Q: One helix of the target, bacterial D-ribose pyranase, carries a glycine, which leaves a spot on its surface with no side chain. How does the starting nanobody sit there? Here are the sequences.

Target: MRRGAILVVVFAALCTGLSSGQDWKTKLSGDIRRFGHRNWIVVADSAYPLQTSPGIETIVVDADQLTVIGQVIDDLRDAKHVRAVVYTDSELSFVPEQDAKGVGAYREALAKLLSSQVAHQRLPHGQILEKLDQAGKSFKVLIIKTPLTIPYTSVFFQLDCGYWSNEAEARLRAAMGSSVK

Starting nanobody: QVQLVESGGGSVQAGGSLRLSCAASGSTSDIFGMGWFRQAPGKEREGVAALWPVLNKTYYANSVKGRFTVSLDNAKNTVYLQMNSLKPEDTALYYCAASTRPAKGSLRPEDFDYWGQGTQVTVSA

The two are predicted to dock like this:
Amino acid sequence: MRRGAILVVVFAALCTGLSSGQDWKTKLSGDIRRFGHRNWIVVADSAYPLQTSPGIETIVVDADQLTVIGQVIDDLRDAKHVRAVVYTDSELSFVPEQDAKGVGAYREALAKLLSSQVAHQRLPHGQILEKLDQAGKSFKVLIIKTPLTIPYTSVFFQLDCGYWSNEAEARLRAAMGSSVK
Amino acid sequence: QVQLVESGGGSVQAGGSLRLSCAASGSTSDIFGMGWFRQAPGKEREGVAALWPVLNKTYYANSVKGRFTVSLDNAKNTVYLQMNSLKPEDTALYYCAASTRPAKGSLRPEDFDYWGQGTQVTVSA
Repeated sequence: MRRGAILVVVFAALCTGLSSGQDWKTKLSGDIRRFGHRNWIVVADSAYPLQTSPGIETIVVDADQLTVIGQVIDDLRDAKHVRAVVYTDSELSFVPEQDAKGVGAYREALAKLLSSQVAHQRLPHGQILEKLDQAGKSFKVLIIKTPLTIPYTSVFFQLDCGYWSNEAEARLRAAMGSSVK
Repeated sequence: QVQLVESGGGSVQAGGSLRLSCAASGSTSDIFGMGWFRQAPGKEREGVAALWPVLNKTYYANSVKGRFTVSLDNAKNTVYLQMNSLKPEDTALYYCAASTRPAKGSLRPEDFDYWGQGTQVTVSA
């Protein structure tokens, strides 16, 4: 009954092109409002794995990856309740142009986009995936997958409280006599 | 702290051309977009043309497409507006503007953080 009446749902799935246009910006904006510390937003190349942890949601967009990364930066800058710790794959710095045409230009543009990010770390790709799998067991993670075909290009925004500093947390823990957050 | 200084304004007959220049100085490392706005007497400020070079995007108002060209000289930190086939309705005070928004490529004034003093363009019928 419900499945037989959902021929319209099949058309909606075939119209996932809506999520490749302006809908992903609306989705992103809405998720940022709902997200807090421990949530993640990821902008990923086309071969990024579809992870099965229950908190991980993957959407596919037909937008340039650098454009999507820039939009996430802009939206997080407008949000008062969260700030980002940004992770990128340490492998990216070592990908040669001959093995991935366009990677040099990508690294240059990405470095410019991330130049204002105070908390940026490079980690091996596998270690970042582990962090996402753990977070995704209990918290929402949004993966925005783009058509980019250059490996190790994903950008991972780990959200933290926007009005609470690491220094304030340390002072709190010292006052409590505990180092556990 | 970014300073923007426009030049190249003046008076011209309809059908003529002018080239506006805007030199950026100061802390320009966080500038992602640069563009041109204009304001005629009694009207609201409107976007004319802008570019975001990192994302390879350019934007033009419909009223100037095909007549105006925005370009950037990175070596001089200077953005240009080449204005051809000028019309009396192009008469306005023209402002240079700069944006620190990486991806909000637009012609909306609220997306721009720094503004020049303006240079007058007057087009006689």

A: That glycine is Gly70, and the nanobody's Ala103, in CDR3, lies against it. The same loop reaches target Asp74, Arg77 and Asp78. From CDR1 and CDR2, Phe32, Val54 and Leu55 cover a patch formed by target Leu66, Ala109, Lys112 and Leu113. Numbering is sequential along each chain, not an antibody scheme. All structures and outcomes here come from computation, and none from experiment.

Q: What happens with F32L and R101K?

A: Phe32 rests against target Lys112 and Leu113, while Arg101 touches target Asp74 and Arg77 and forms a salt bridge with Asp78. The candidate scores far below the starting design. It has no reliable predicted placement, so the contacts cannot show which of these conservative swaps is responsible.

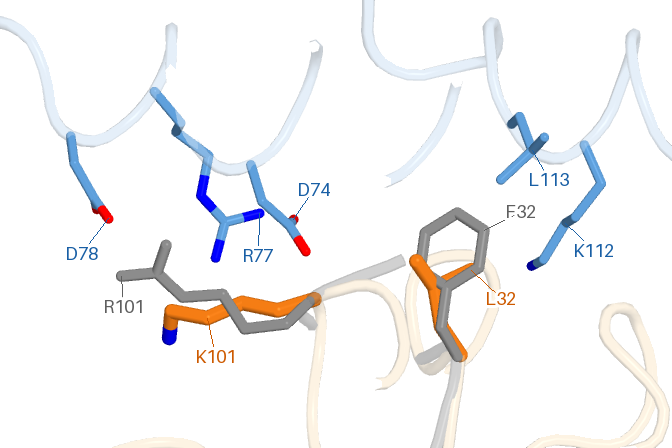
R101K and F32L are laid onto the earlier pose near target Asp78 and Leu113, with old side chains gray, new ones orange and target residues blue. Dashes in these pictures mark polar contacts in a single prediction; some don't hold up in repeat predictions, and the text doesn't count them.

Q: What about T100I with R101E?

A: Thr100 hydrogen-bonds to target Arg77, and Arg101 pairs with target Asp78. This pair also scores far below the start, and its position on the target is uncertain. Glutamate might suit the target's Arg77, but it would probably be repelled by the two aspartates.

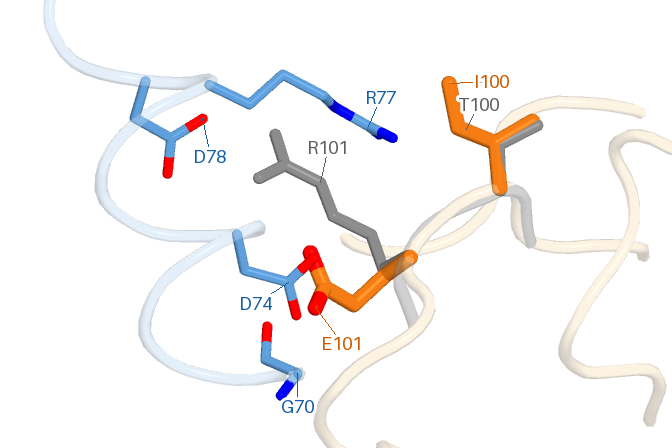
R101E and T100I are overlaid on the earlier pose beside target Asp74, Arg77 and Asp78.

Q: And L55R with K57R, in CDR2?

A: Leu55 contacts target Leu66, and Lys57 only grazes target Thr67. The result scores far below the start, with no dependable pose. One plausible cost is putting a charge against a hydrophobic leucine.

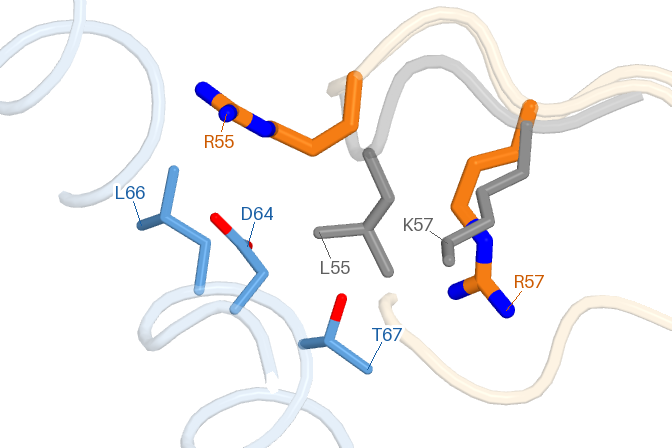
L55R and K57R appear on the earlier pose with target Asp64, Leu66 and Thr67.

Q: How do S29E and P102A fare?

A: Ser29 has a backbone hydrogen bond with target Lys112, and Pro102 only brushes the surface around target Gly70 and Asp74. This candidate scores above the start and becomes the best design so far, so both mutations carry forward. Glu29 makes its backbone bond with target Ser115, while Ala102 settles against Gly70 and gains a backbone bond to Asp74. Thr100 and Arg101 lose some contact with target Arg77. Alanine has the backbone NH that proline lacks, which may explain the gain, though the two mutations are not separated.

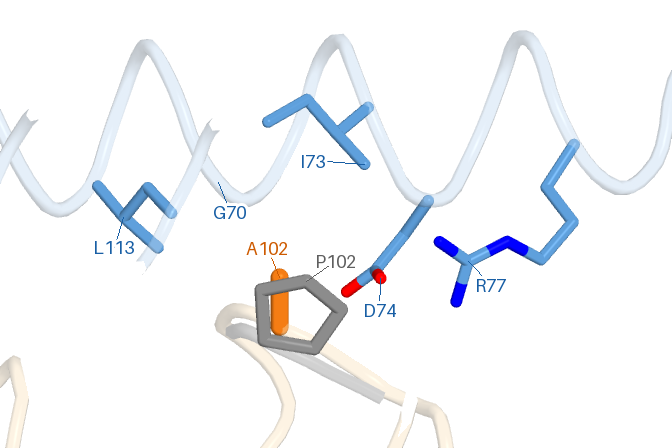
P102A is shown with target Gly70, Ile73, Asp74, Arg77 and Leu113.

Q: From there, what do F32Y and A102L do?

A: Phe32 lies on target Lys112 and Leu113, and Ala102 meets target Gly70 and Asp74. The candidate scores far below the best design so far and cannot be placed with confidence. Both side chains grow, so crowding is possible at either spot.

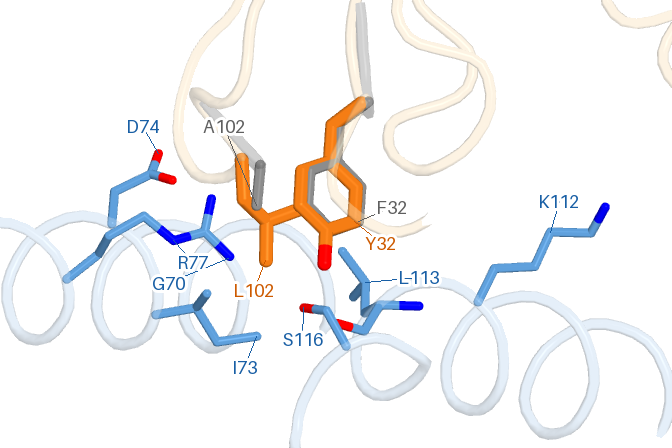
A102L and F32Y are superimposed on the earlier pose near target Gly70, Asp74, Lys112 and Leu113.

Q: What comes of D30T and A103H?

A: Asp30 touches and hydrogen-bonds to target Ser116. Ala103 sits on target Gly70, with a backbone bond to Asp74. Together the mutations score far below the best design so far, leaving the pose unresolved. Histidine may be too bulky, or the Ser116 bond may be missed.

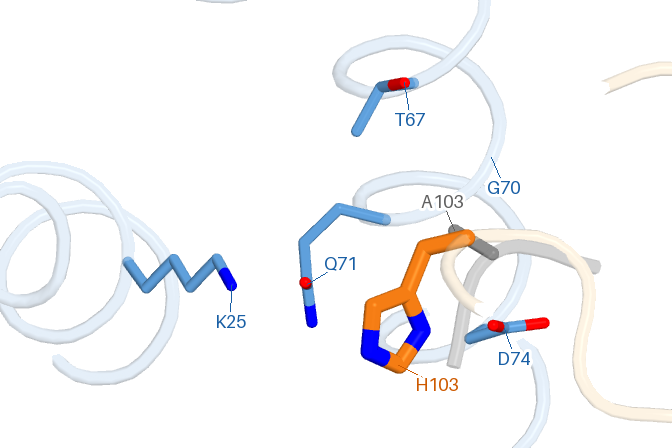
A103H is shown among target Thr67, Gly70, Gln71 and Asp74.

Q: Suppose the mutations are L55A and A103L?

A: Leu55 now touches target Leu66 and Thr67, and Ala103 faces target Gly70. This version scores far below the best design so far. No trustworthy arrangement emerges, but it plausibly removes hydrophobic contact in one place while overfilling another.

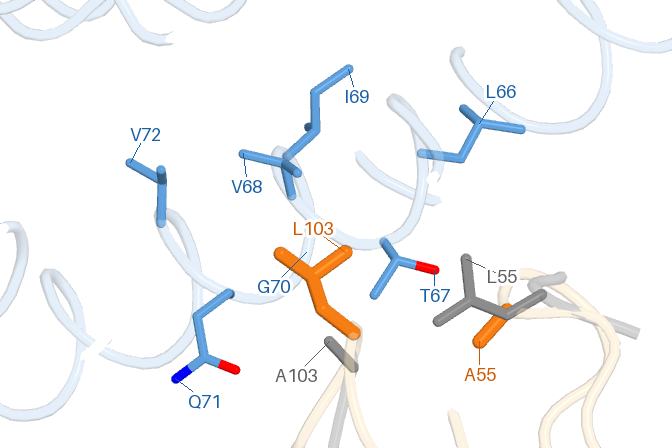
A103L and L55A are set on the earlier pose beside target Leu66, Thr67 and Gly70.

Q: What about E29S with G105P?

A: Glu29 has its backbone bond to target Ser115, and Gly105 has no lasting contact with the target. The candidate scores above the best design so far and replaces it, with both mutations kept. The restored Ser29 holds the Ser115 bond, Pro105 makes no consistent contact either, and Lys104 loses its backbone bond to target Asp74. These contacts don't explain the gain, though proline might stiffen CDR3.

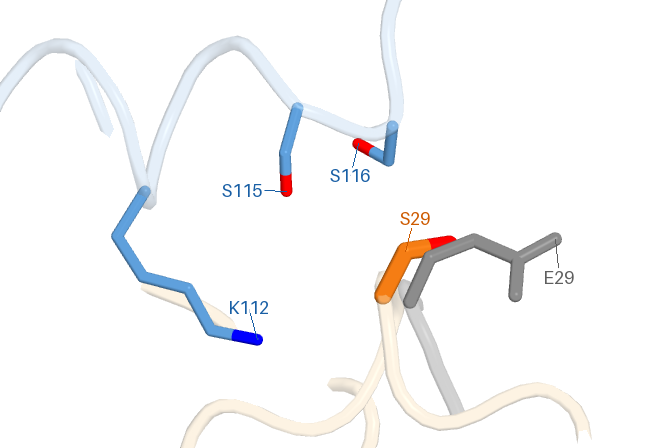
E29S is shown with target Lys112, Ser115 and Ser116.

Q: How does F32L do alongside L55I?

A: Phe32 spans target Lys112 and Leu113, and Leu55 spans target Leu66 and Thr67. The pair scores far below the best design so far. The nanobody shifts: Leu32 keeps only Lys112, Ile55 keeps only Leu66, and Ser29 loses its bond to target Ser115. Both replacements are hydrophobic, so reach and shape seem to matter too.

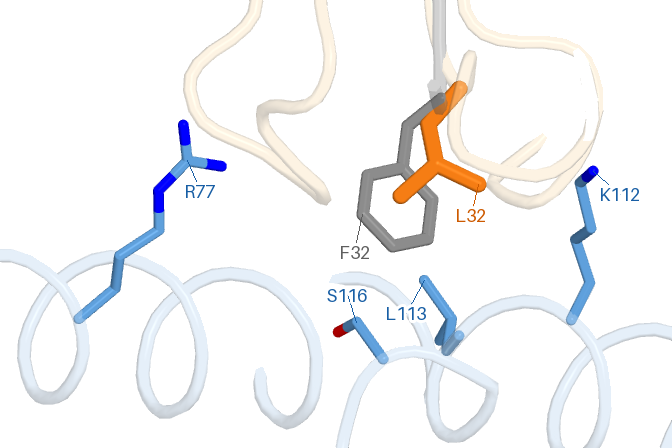
F32L is shown near target Arg77, Lys112, Leu113 and Ser116.

Q: And A102Q with A103H?

A: Both alanines lie against target Gly70 and make backbone bonds to Asp74, and Ala103 also touches target Gln71. Their replacement scores far below the best design so far, without a credible pose. Larger side chains probably hold the loop's backbone away from the helix.

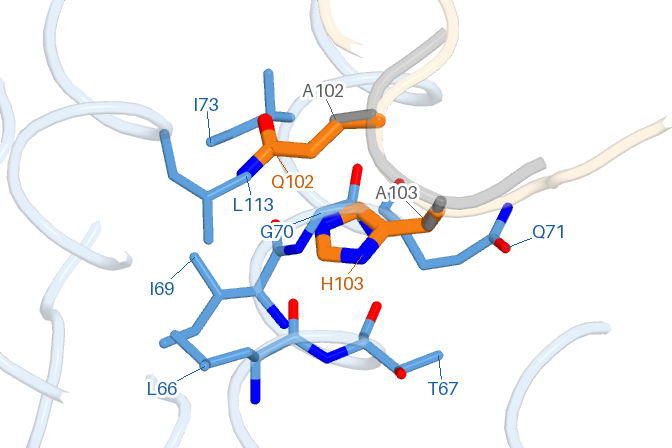
A102Q and A103H are laid onto the earlier pose around target Thr67, Gly70 and Gln71.

Q: What if F32L is paired with V54I?

A: Phe32 and Val54 share target Lys112 and Leu113, and Val54 also reaches target Ala109. This candidate scores far below the best design so far. Ile54 keeps the same partners, but Leu32 loses Leu113. Elsewhere, Leu55 leaves target Thr67 and Thr100 gains a hydrogen bond to target Arg77. Losing Leu113 again suggests that leucine cannot cover what the ring does, although F32L never appears alone.

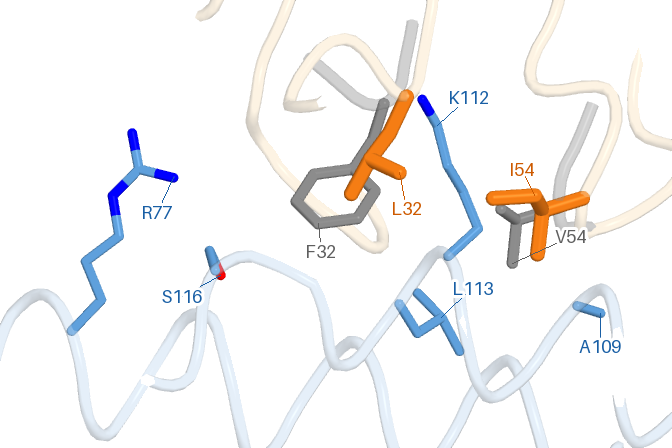
V54I and F32L are shown with target Ala109, Lys112 and Leu113.

Q: What is the outcome for I31R and T100V?

A: Ile31 and Thr100 make backbone hydrogen bonds with target Lys112 and Arg77, respectively. The candidate scores far below the best design so far, and its placement is unclear. An arginine near Lys112 could be repelled, and valine lacks threonine's hydroxyl, but neither cause is established.

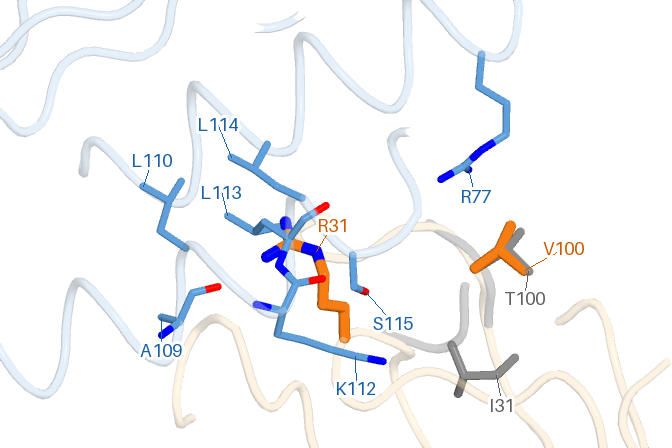
T100V and I31R are overlaid on the earlier pose near target Arg77 and Lys112.

Q: How about S29D and A102P?

A: Ser29 has a backbone bond to target Ser115, and Ala102 has one to target Asp74 while touching Gly70. These mutations score far below the best design so far. Asp29 makes its backbone bond with target Lys112 instead, and Pro102 touches target Asp74 and Leu113 without the hydrogen bond. Thr100 and Arg101 regain contacts with target Arg77, while Leu55 loses target Leu66. This fits a role for the backbone NH at 102, though Asp29 may contribute.

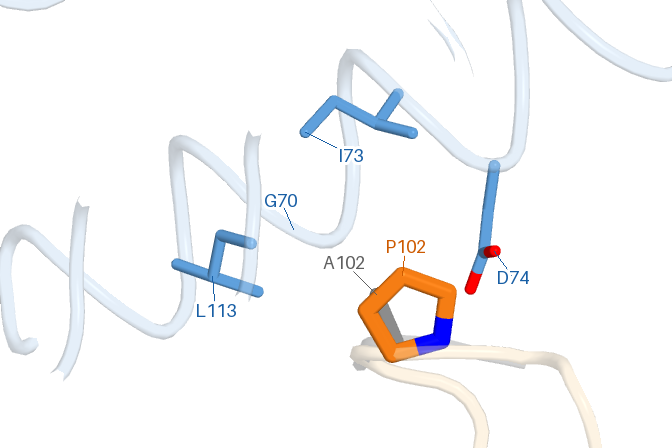
A102P is shown with target Gly70, Ile73, Asp74 and Leu113.

Q: Where do R101K and A103I land?

A: Arg101 leans on target Asp74 and pairs with Asp78, and Ala103 contacts target Gly70 and Gln71. The candidate scores far below the best design so far, with no settled pose. Lysine keeps the charge but perhaps not arginine's reach, and branched isoleucine may crowd the helix.

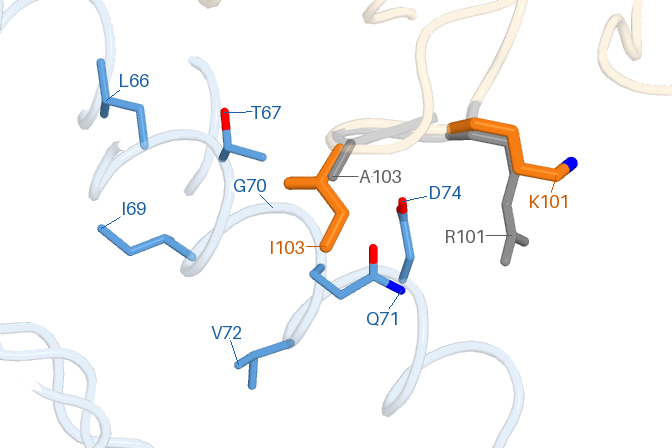
A103I and R101K appear on the earlier pose beside target Gly70, Gln71 and Asp74.

Q: And S29N with A103V?

A: Ser29 bonds to target Ser115, and Ala103 sits over target Gly70 and Gln71 while bonding to Asp74. This one scores far below the best design so far. Both backbone bonds survive, but Val103 trades Gln71 for target Thr67, which Leu55 no longer touches. Even modest growth at 103 may disturb neighboring contacts, though Asn29 cannot be ruled out.

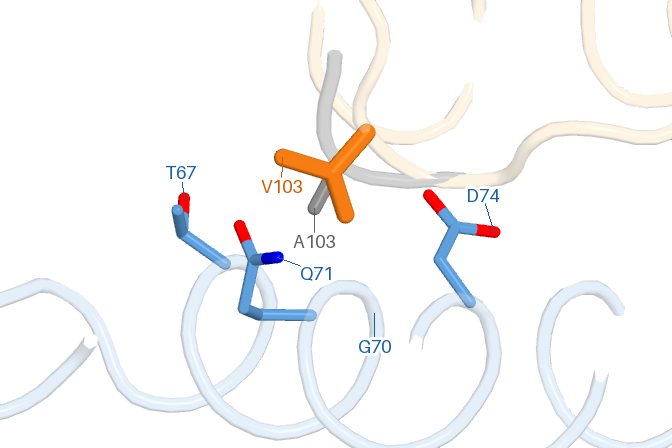
A103V is shown among target Thr67, Gly70, Gln71 and Asp74.

Q: What do F32D and K104E give?

A: Phe32 covers target Lys112 and Leu113, while Lys104 by now only skims target Asp74. The combination scores far below the best design so far and has no reliable placement. Aspartate probably suits the nonpolar patch poorly, and glutamate would bring a like charge toward Asp74.

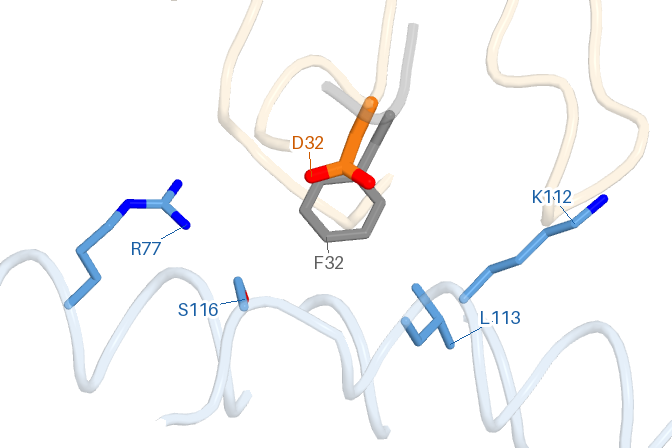
F32D is shown near target Arg77, Lys112, Leu113 and Ser116.

Q: What happens with T28P and R101W?

A: Thr28 makes slight contact with target Lys112, and Arg101 engages target Asp74 and Asp78, close to Arg77. The candidate scores far below the best design so far, and its pose is in doubt. Tryptophan cannot form the salt bridge, and proline might reshape CDR1.

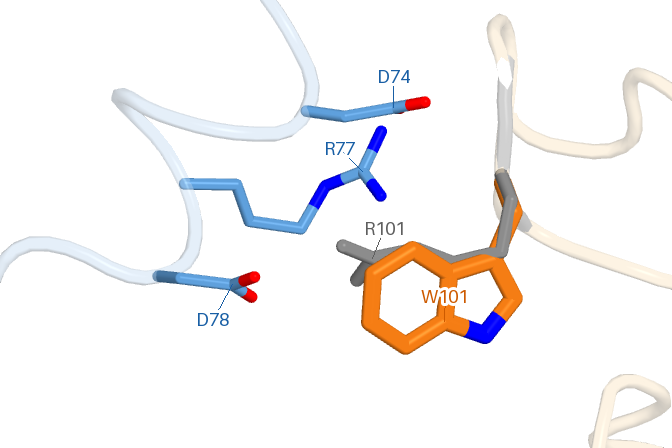
R101W is superimposed on the earlier pose with target Asp74, Arg77 and Asp78.

Q: How do S29I and L55D fare?

A: Ser29 holds its backbone bond to target Ser115, and Leu55 lies along target Leu66 and Thr67. The pair scores far below the best design so far, with no convincing arrangement. A short, charged aspartate is probably a poor partner for Leu66, while the part played by Ile29 is unknown.

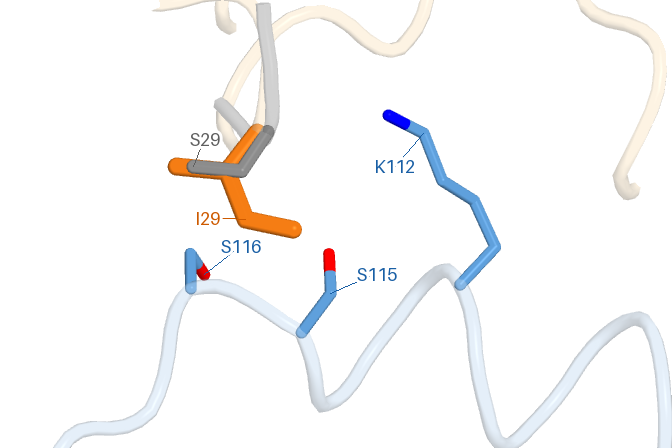
S29I is laid onto the earlier pose near target Lys112, Ser115 and Ser116.

Q: Which design is best overall?

A: It is the one carrying P102A and G105P, with position 29 back at serine. It scores far above the start, and its predicted interface is moderately confident.

Its sequence is: QVQLVESGGGSVQAGGSLRLSCAASGSTSDIFGMGWFRQAPGKEREGVAALWPVLNKTYYANSVKGRFTVSLDNAKNTVYLQMNSLKPEDTALYYCAASTRAAKPSLRPEDFDYWGQGTQVTVSA

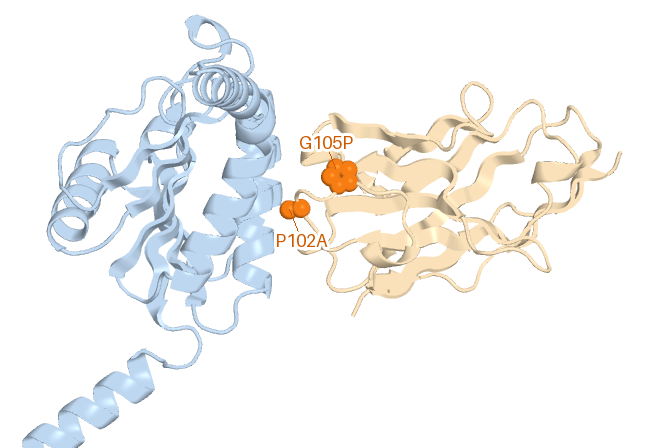
The final complex shows the target in pale blue and the nanobody in pale orange, with side chains that differ from the start as orange spheres.

Q: So what does this target want from a binder?

A: The predictions favor small residues at binder positions 102 and 103, where alanines lie close over target Gly70 and make backbone hydrogen bonds to Asp74. Beside them, they favor Arg101 for a salt bridge to target Asp78. The hydrophobic contacts come from an aromatic Phe32 and a compact Val54 over target Lys112 and Leu113, and from Leu55 against target Leu66 and Thr67. Binder Ser29, Ile31 and Thr100 add backbone bonds, and Pro105 may help through loop shape.

The predictions disfavor extra bulk at 102 or 103, proline at 102, charges at 32 or 55, and even conservative replacements of Phe32, Leu55 or Arg101. Because the mutations all come in pairs, each preference for a single position remains an inference.